# Shaping a minibinder against a Streptomyces cupin domain protein

The binder covers a mixed surface on its target, a cupin domain protein from Streptomyces. An exposed strand carrying acidic side chains runs into a loop, and beside it lie helices with several nonpolar residues.

Target sequence: MRAVTRTDVPVEIEGDGVELRMQDIGGDTDVAFVRLPKGANMGPVLKAEPDGLCQVPHWGYMFKGRLLMHTREGDTTYEAGEAFYWAPGHVPEALEDCEYVDFSPRKEFEEVIGHIKANLG

The starting minibinder, 79 residues long: MSRYRVRDRETGEILIEVEVEELPDGRYYVNYRFRGEEREGLLSEIPAEEVRRIERALQLVLSMRGNEPLARELRRLAQ

Predicted complex (target, then binder):
């Protein structure tokens, strides 16, 4: 059994106000603490995915801000104070500075990020 | 000044770390480290092969943020 704070979790990717902190939390699950500044959009990162949408399910909680979630069925907004489930087929966009934590299957997410990192050469 | 970092989660190593400053005249000054090698200077004076590496590494963040001026300059110089 394990508990971590945001600052305990190492930074995976950062720049221009974007911060993704991520590690294994047990049960074949990653925890991610995410900060996205207003205007950040994950769509360009996910271009290689089916239909340009993330296929990894996420469960989490919004600490701060307002997030627009793009899906095949349309857009939905998530706000501070809400617990969420993001089914496969989603792309988040920050309408305000956002902070949230999410949980996802470790292997599936590693495949998405691993493709990007492999292109570093 | 903007700072970019990508870490290899499996090994714990920093794959690349880049610091970028836009100068008053619009040029970019960079300091970057890739697998222990460090380079500093005007982005326009860095060899294109190394600029391609920087572009690839920052692709994730620059795509999210839409920092188009920097992204465009990286693509131009990486050719």
């Amino acid at each position: 059994m394990r508990a971590v704070t945001r600052t305990d979790v190492p930074v995976e990717i950062e720049g221009d106000g974007v911060e993704l902190r991520m590690q294994d939390i047990g049960g074949d699950t990653d925890v991610a603490f995410v900060r996205l500044p207003k205007g950040a959009n994950m769509g360009p990162v996910l271009k290689a995915e089916p239909d340009g949408l993330c296929q990894v399910p996420h469960w989490g909680y919004m600490f701060k801000g307002r997030l627009l979630m793009h899906t095949r069925e349309g857009d939905t907004t998530y706000e501070a104070g809400e617990a969420f489930y993001w089914a496969p087929g989603h792309v988040p966009e920050a309408l305000e500075d956002c902070e949230y934590v999410d949980f996802s299957p470790r292997k599936e997410f590693e495949e998405v990020i691993g493709h990007i990192k492999a292109n570093l050469g | 000044m903007s700072r970019y970092r990508v870490r290899d989660r499996e090994t714990g190593e920093i794959l690349i770390e880049v610091e970028v400053e836009e100068l008053p005249d619009g040029r970019y000054y960079v300091n970057y480290r890739f697998r222990g090698e460090e380079r500093e200077g005007l982005l326009s004076e860095i060899p294109a092969e190394e600029v391609r590496r920087i572009e690839r590494a920052l692709q994730l963040v620059l795509s999210m943020r839409g920092n188009e001026p920097l992204a465009r300059e990286l693509r131009r110089l990486a050719q």

Every structure and every effect on binding described here is computed, not measured. Each design is compared with the baseline, the best design up to that point.

## 1. R9T

What happens when the binder's loop residue R9 becomes a short, uncharged threonine?

Result: R9T is predicted to be neutral, and the baseline stays. Arginine forms salt bridges with target D30 and E110 but lies near the like-charged R106. Threonine instead hydrogen-bonds to target E12 and K117, so the gains and losses may cancel.

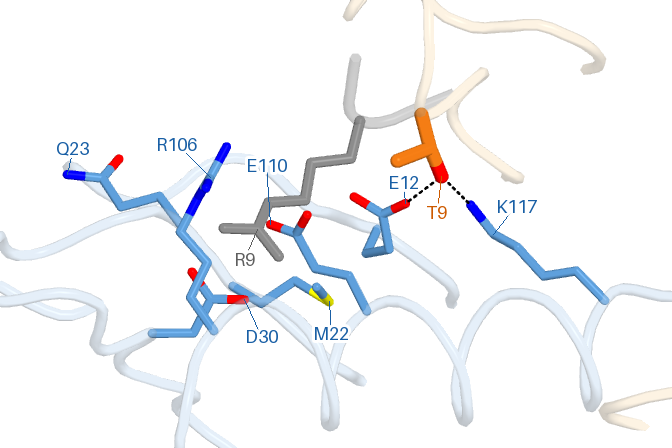
R9T, with the old side chain gray, the new one orange, and target E12, M22, Q23, D30, R106, E110 and K117 blue. Here and below, any dashes link polar atoms that lie close in one sampled model; the text counts only contacts that most of the models share.

## 2. L60K

How does lysine fare in place of L60, in the binder's first helix?

Result: L60K is expected to reduce affinity and is dropped. Leucine rests against target I13 and V45, whereas lysine cannot be placed reliably. A charge probably suits this nonpolar patch poorly.

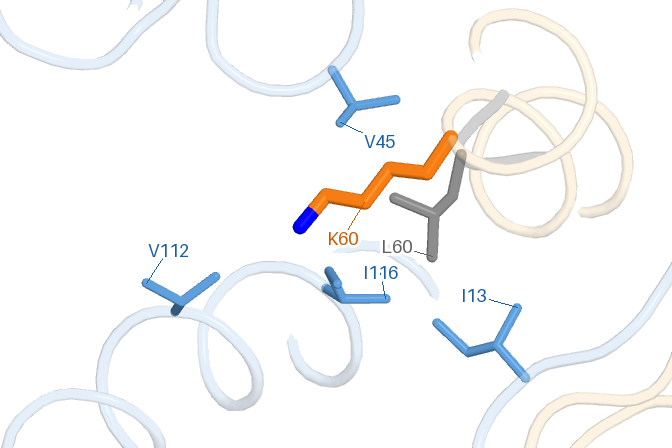
L60K beside target I13, V45, V112 and I116.

## 3. L60F

And what about phenylalanine at the same position?

Result: L60F is predicted to be beneficial and becomes the baseline. The ring keeps leucine's contacts with target I13 and V45 and also reaches I116. A larger hydrophobic side chain seems to cover the patch more fully.

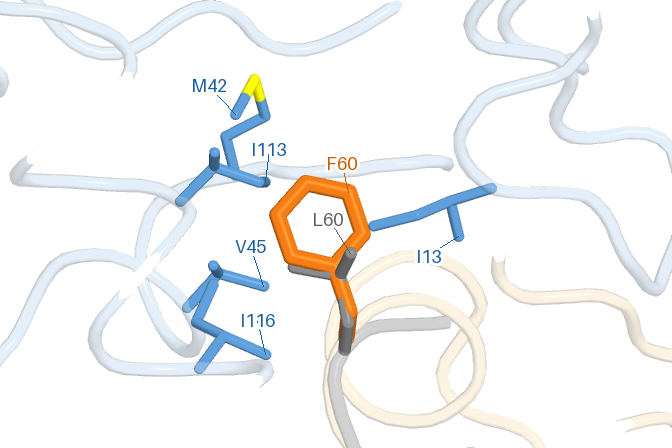
L60F among target I13, M42, V45, I113 and I116.

## 4. R3W

What does tryptophan do in place of R3, on the binder's first strand?

Result: The change is predicted to be deleterious, so R3W is set aside. Arginine only grazes target E14 and G15. Tryptophan lies against E14, but binder R7 loses contact with target P10, and binder M64 with target V45. Those losses may outweigh the local gain.

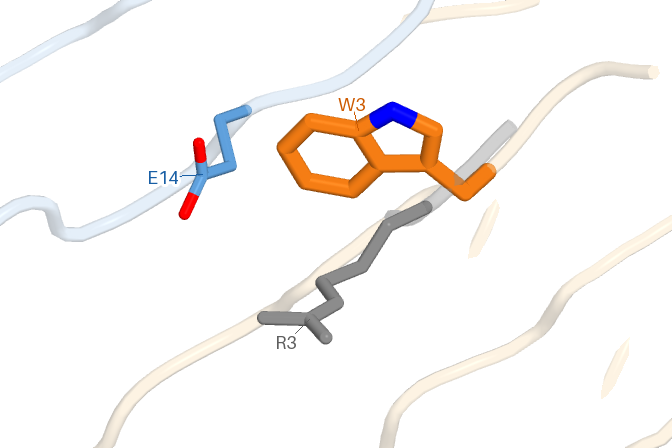
R3W next to target E14.

## 5. M64I

Does it matter whether binder loop position 64 holds methionine or isoleucine?

Result: M64I is expected to enhance affinity and is carried forward. Both residues touch target V18, N41, M42 and V45 and share a backbone hydrogen bond with N41. The contacts do not explain the gain, though the less flexible isoleucine may cost less to hold in place.

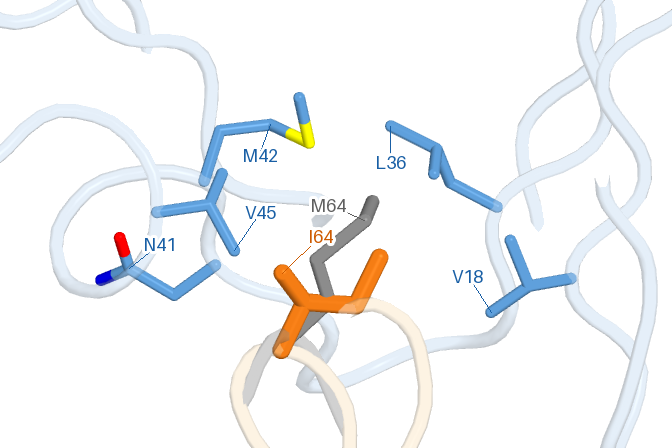
M64I with target V18, L36, N41, M42 and V45.

## 6. N67D

What follows if N67, in the binder's second helix, becomes aspartate?

Result: N67D is predicted to leave affinity about the same and is not kept. Asparagine only skims target D16, and aspartate puts a like charge near it. Binder R65 gains a salt bridge to D16 while binder Y4 loses its hold there, perhaps an even trade.

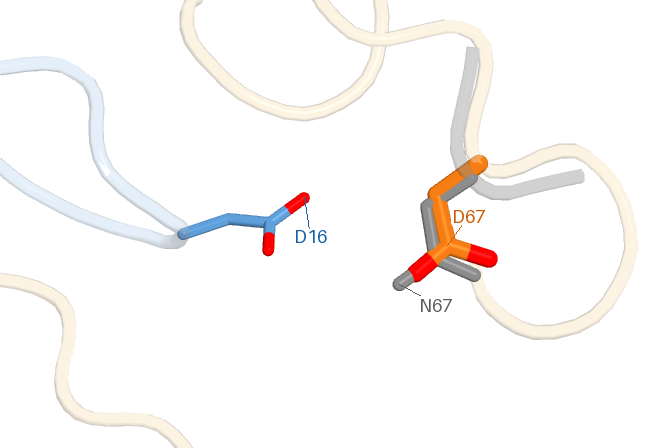
N67D near target D16.

## 7. I64F

How does an aromatic ring compare with isoleucine at binder position 64?

Result: I64F is predicted to be strongly deleterious, and isoleucine stays. Phenylalanine retains target V18, M42 and the backbone bond to N41, but no longer nestles against N41 or V45. Binder V6 also parts from target I13 and K117, suggesting that the ring's bulk disturbs the wider fit.

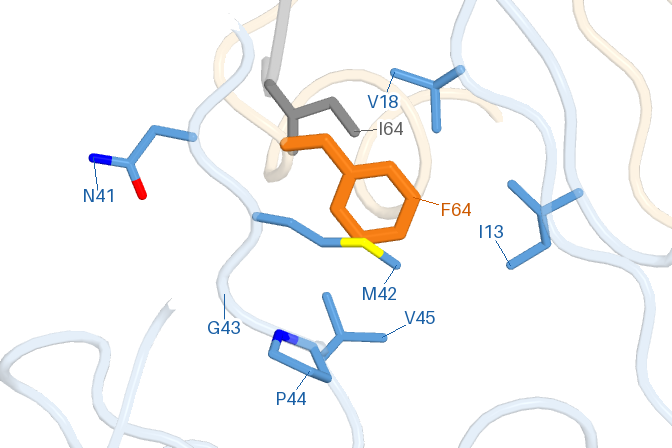
I64F with target I13, V18, N41, M42, P44 and V45.

## 8. R3W and Y4I

What if two neighbors on the binder's first strand change together, R3 to tryptophan and Y4 to isoleucine?

Result: Together, R3W and Y4I are expected to enhance affinity, and both enter the baseline. Where arginine made only glancing contact, W3 lies along target E14, G15 and D16, hydrogen-bonding to D16 through backbone and side chain. Position 4 gives up target G15 and D16 for I13.

Since R3W alone is unfavorable, context matters. Removing tyrosine may free D16 for tryptophan, but Y4I is not tested alone.

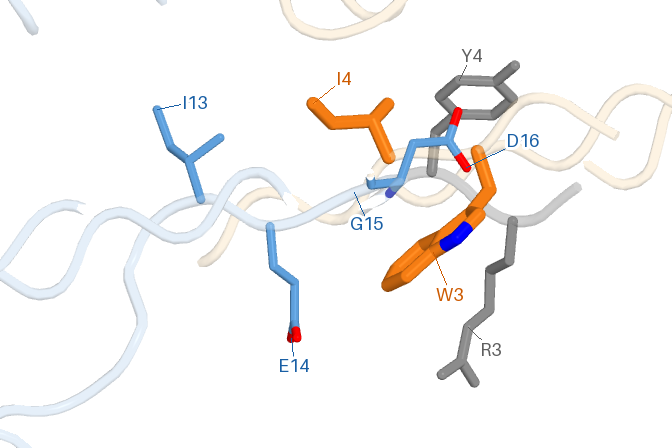
R3W and Y4I by target I13, E14, G15 and D16, with the old binder laid onto the new pose.

## 9. R9T

What does threonine at binder position 9 do on the present baseline?

Result: Here R9T is predicted to be deleterious, so arginine remains. Salt bridges to target D30 and E110 give way to contact with P10 and a hydrogen bond to E12. Unlike in design 1, threonine makes no bond to target K117 and relieves no repulsion from R106, which may leave the loss uncompensated.

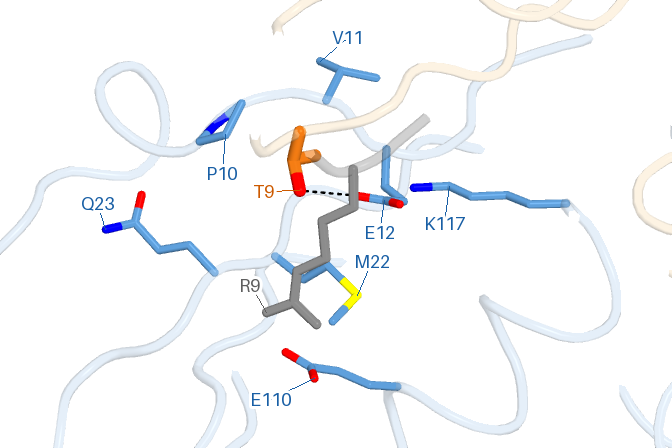
R9T amid target P10, V11, E12, M22, Q23, E110 and K117.

## 10. A57F

What comes of enlarging A57, in the binder's first helix, to phenylalanine?

Result: Lower affinity is expected with A57F, and it is discarded. The ring presses on target L120, which alanine only brushes, but binder R53 loses its contact and hydrogen bond with that residue. The new contact may simply displace more useful ones.

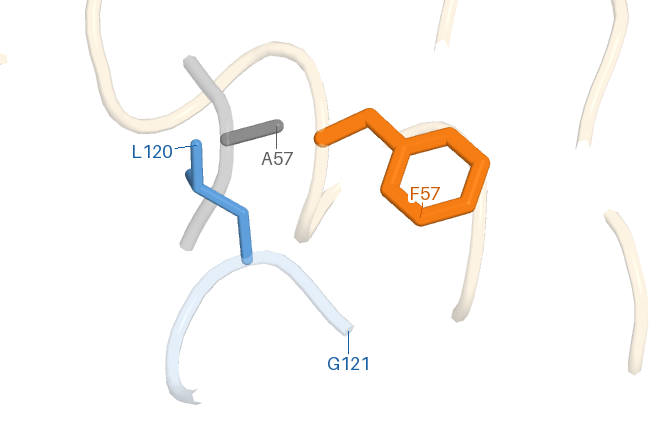
A57F beside target L120 and G121.

## 11. F60Y

What is the effect of adding a hydroxyl to the binder's F60?

Result: F60Y is predicted to be deleterious, and phenylalanine stays. Tyrosine still meets target I13, V45 and I116 but loses M42. As with lysine, a polar group appears unwelcome in this hydrophobic patch.

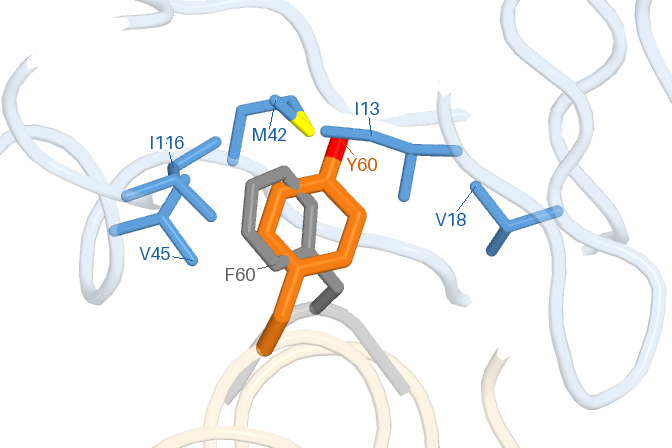
F60Y among target I13, V18, M42, V45 and I116.

## 12. S63P

How does the binder respond when its loop residue S63 becomes proline?

Result: S63P is predicted to be beneficial and joins the baseline. Serine hydrogen-bonds to the backbone of target G39 and N41, which proline scarcely touches. Elsewhere, binder R9, I16 and Q59 gain contacts with target M22, L120 and V45, respectively, while binder L15 and R53 lose some. Proline restricts the backbone, so it may help by shaping the loop.

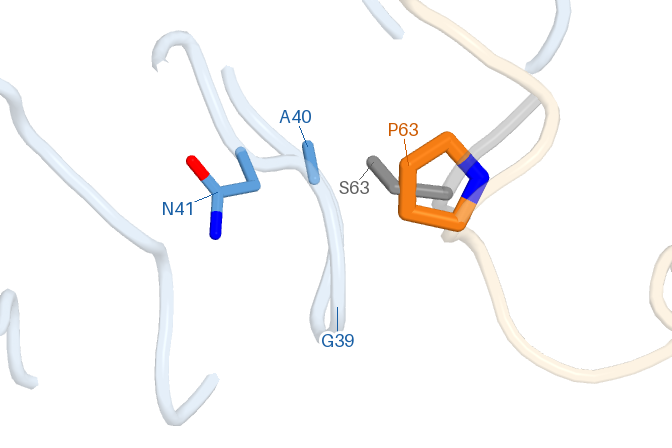
S63P near target G39, A40 and N41.

## 13. P63V

What happens with valine in place of that proline?

Result: P63V is expected to reduce affinity sharply and is rejected. Valine reaches target P44, but binder Q59 loses both P44 and V45. Given that serine also trails proline, loop geometry probably counts for more here than direct contact.

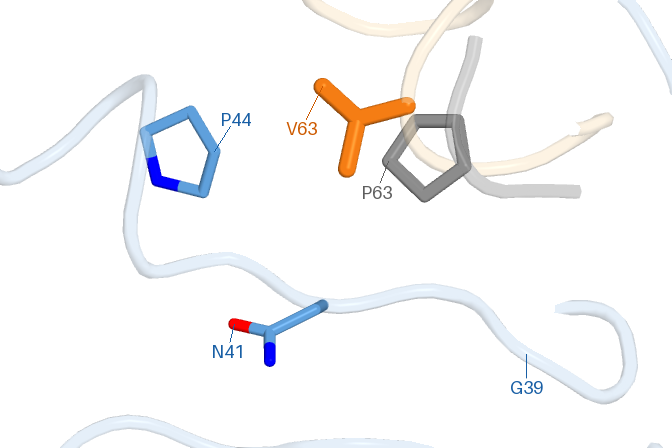
P63V with target G39, N41 and P44.

## 14. W3Y and Q59E

What if the binder takes tyrosine at strand position 3 and glutamate at helix position 59?

Result: The pair W3Y and Q59E is predicted to be deleterious, and neither is kept. Tyrosine retains target G15 and the backbone bond to D16, but loses tryptophan's other contacts with E14 and D16. Glutamate gains a salt bridge to target K47 while giving up V45, L120 and a hydrogen bond to N119. Either change, or both, could be responsible.

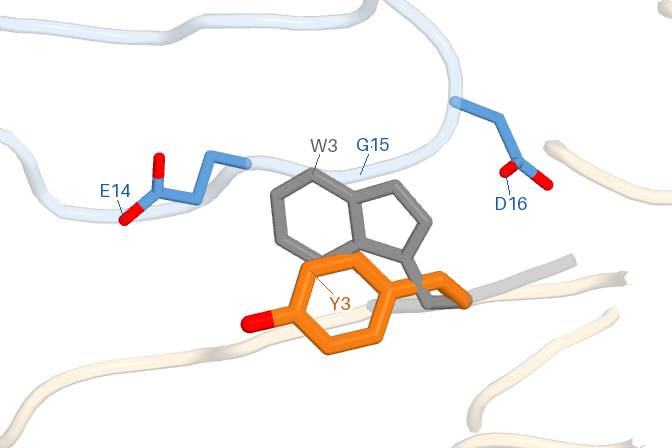
W3Y along target E14, G15 and D16.

## 15. R7G

What does removing the side chain of R7 do to the binder's first strand?

Result: A large drop in affinity is expected from R7G, so arginine stays. Glycine preserves backbone pairing with target E12 but loses the backbone hydrogen bond to K117. The binder shifts, and its W3 comes away from target E14 and G15. Glycine's flexibility may loosen the whole strand.

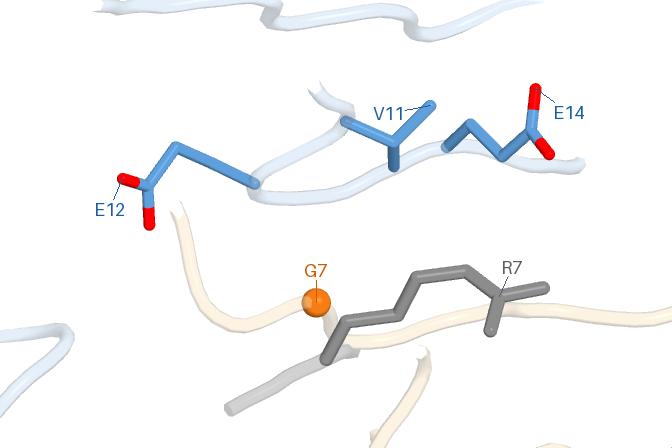
R7G beside target V11, E12 and E14.

## 16. W3Q

How does glutamine compare with tryptophan at binder position 3?

Result: W3Q is predicted to be deleterious, leaving the baseline unchanged. Only the backbone hydrogen bond to target D16 survives. Glutamine apparently cannot replace the broad ring lying across E14, G15 and D16.

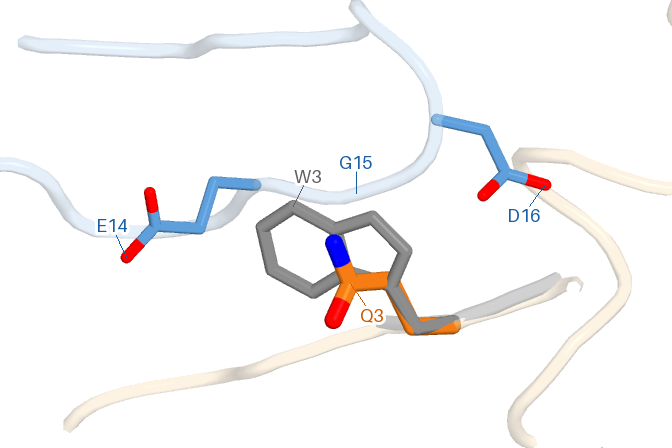
W3Q by target E14, G15 and D16.

## 17. I4R

One step along the binder's strand, what does arginine do in place of I4?

Result: I4R is expected to reduce affinity greatly and is dropped. In this baseline, isoleucine only lightly touches target I13, E14, G15 and L120. Arginine adds a hydrogen bond to the E14 backbone, but binder W3 no longer rests on target D16. A long, charged side chain may fit poorly here, though the contacts hardly explain so large an effect.

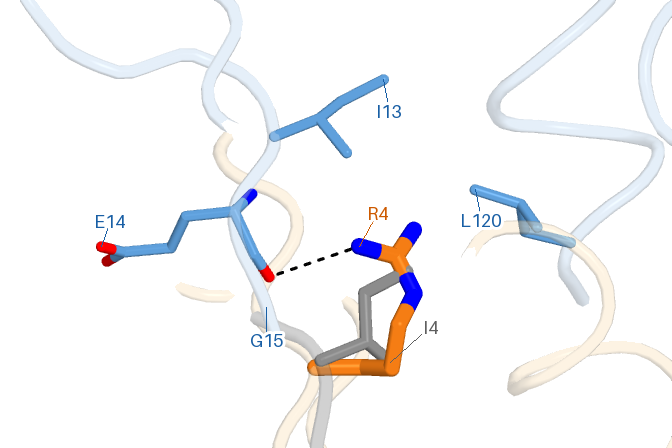
I4R with target I13, E14, G15 and L120.

## 18. M1N

What happens when the binder's first residue becomes asparagine?

Result: M1N is predicted to be neutral, and methionine is retained. Either residue makes only marginal contact with target D16, so this side chain likely contributes little.

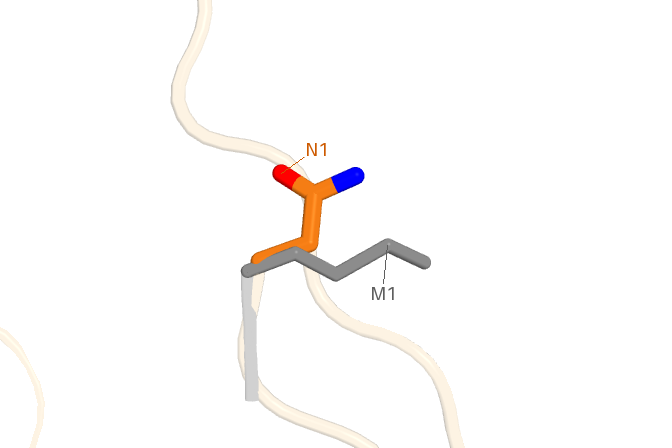
M1N, with no target residue close enough to be drawn.

## 19. W3H

How does histidine, a smaller aromatic residue, fare at binder position 3?

Result: W3H is expected to reduce affinity, so tryptophan stays. Like glutamine, histidine keeps just the backbone bond to target D16. Binder R7 gains contacts with target V11 and E12, including a salt bridge to the latter, but these seem insufficient to offset the loss.

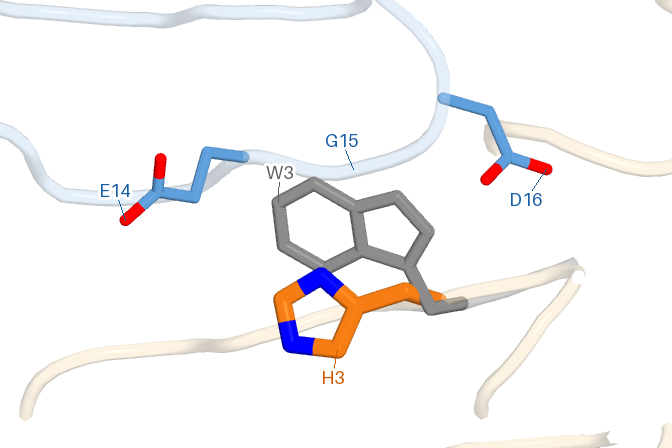
W3H alongside target E14, G15 and D16.

## What this target wants from a binder

The best design overall is design 12, which carries R3W, Y4I, L60F, S63P and M64I. It is predicted to bind far better than the starting design, and its interface is modelled with confidence.

Final sequence: MSWIRVRDRETGEILIEVEVEELPDGRYYVNYRFRGEEREGLLSEIPAEEVRRIERALQFVLPIRGNEPLARELRRLAQ

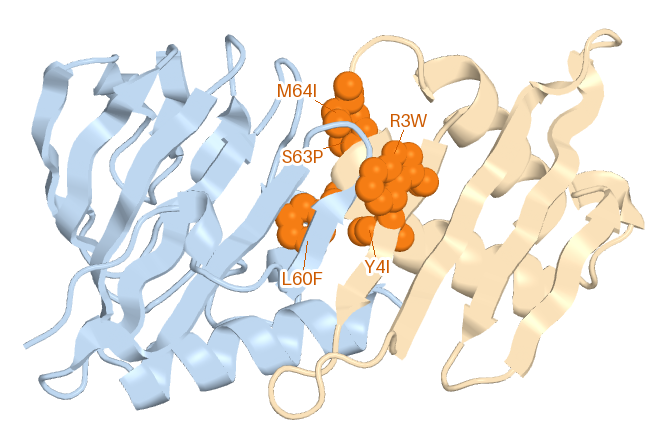
The final complex, with the target pale blue, the binder pale orange and the side chains that differ from the start as orange spheres.

Along the target's acidic strand, the predictions favor backbone pairing, with binder R5 and R7 bonded to target E14 and E12, and binder V6 against target I13 and K117. At one end, binder R9 supplies a positive charge for target E12, D30 and E110. At the other, binder W3 covers target E14 through D16. Tryptophan outperforms glutamine and histidine there when isoleucine occupies position 4, but is disfavored next to the original tyrosine.

On the nonpolar patch, the predictions favor a large hydrophobic side chain with no polar group. Binder F60 reaches target I13, V18, M42, V45, I116 and L120, while its neighbor Q59 meets target P44, V45, N119 and L120. In the binder loop that follows, they favor rigid proline at 63 and compact, branched isoleucine at 64, which ends up against target P37 and A40.

The largest predicted penalties in the binder come from arginine at 4, glycine at 7, valine at 63 and phenylalanine at 64. Lysine or tyrosine at 60 and a bulky ring at 57 are also best avoided. Several of these changes add a contact of their own while costing others, so judge each side chain by its modelled effect on the whole interface.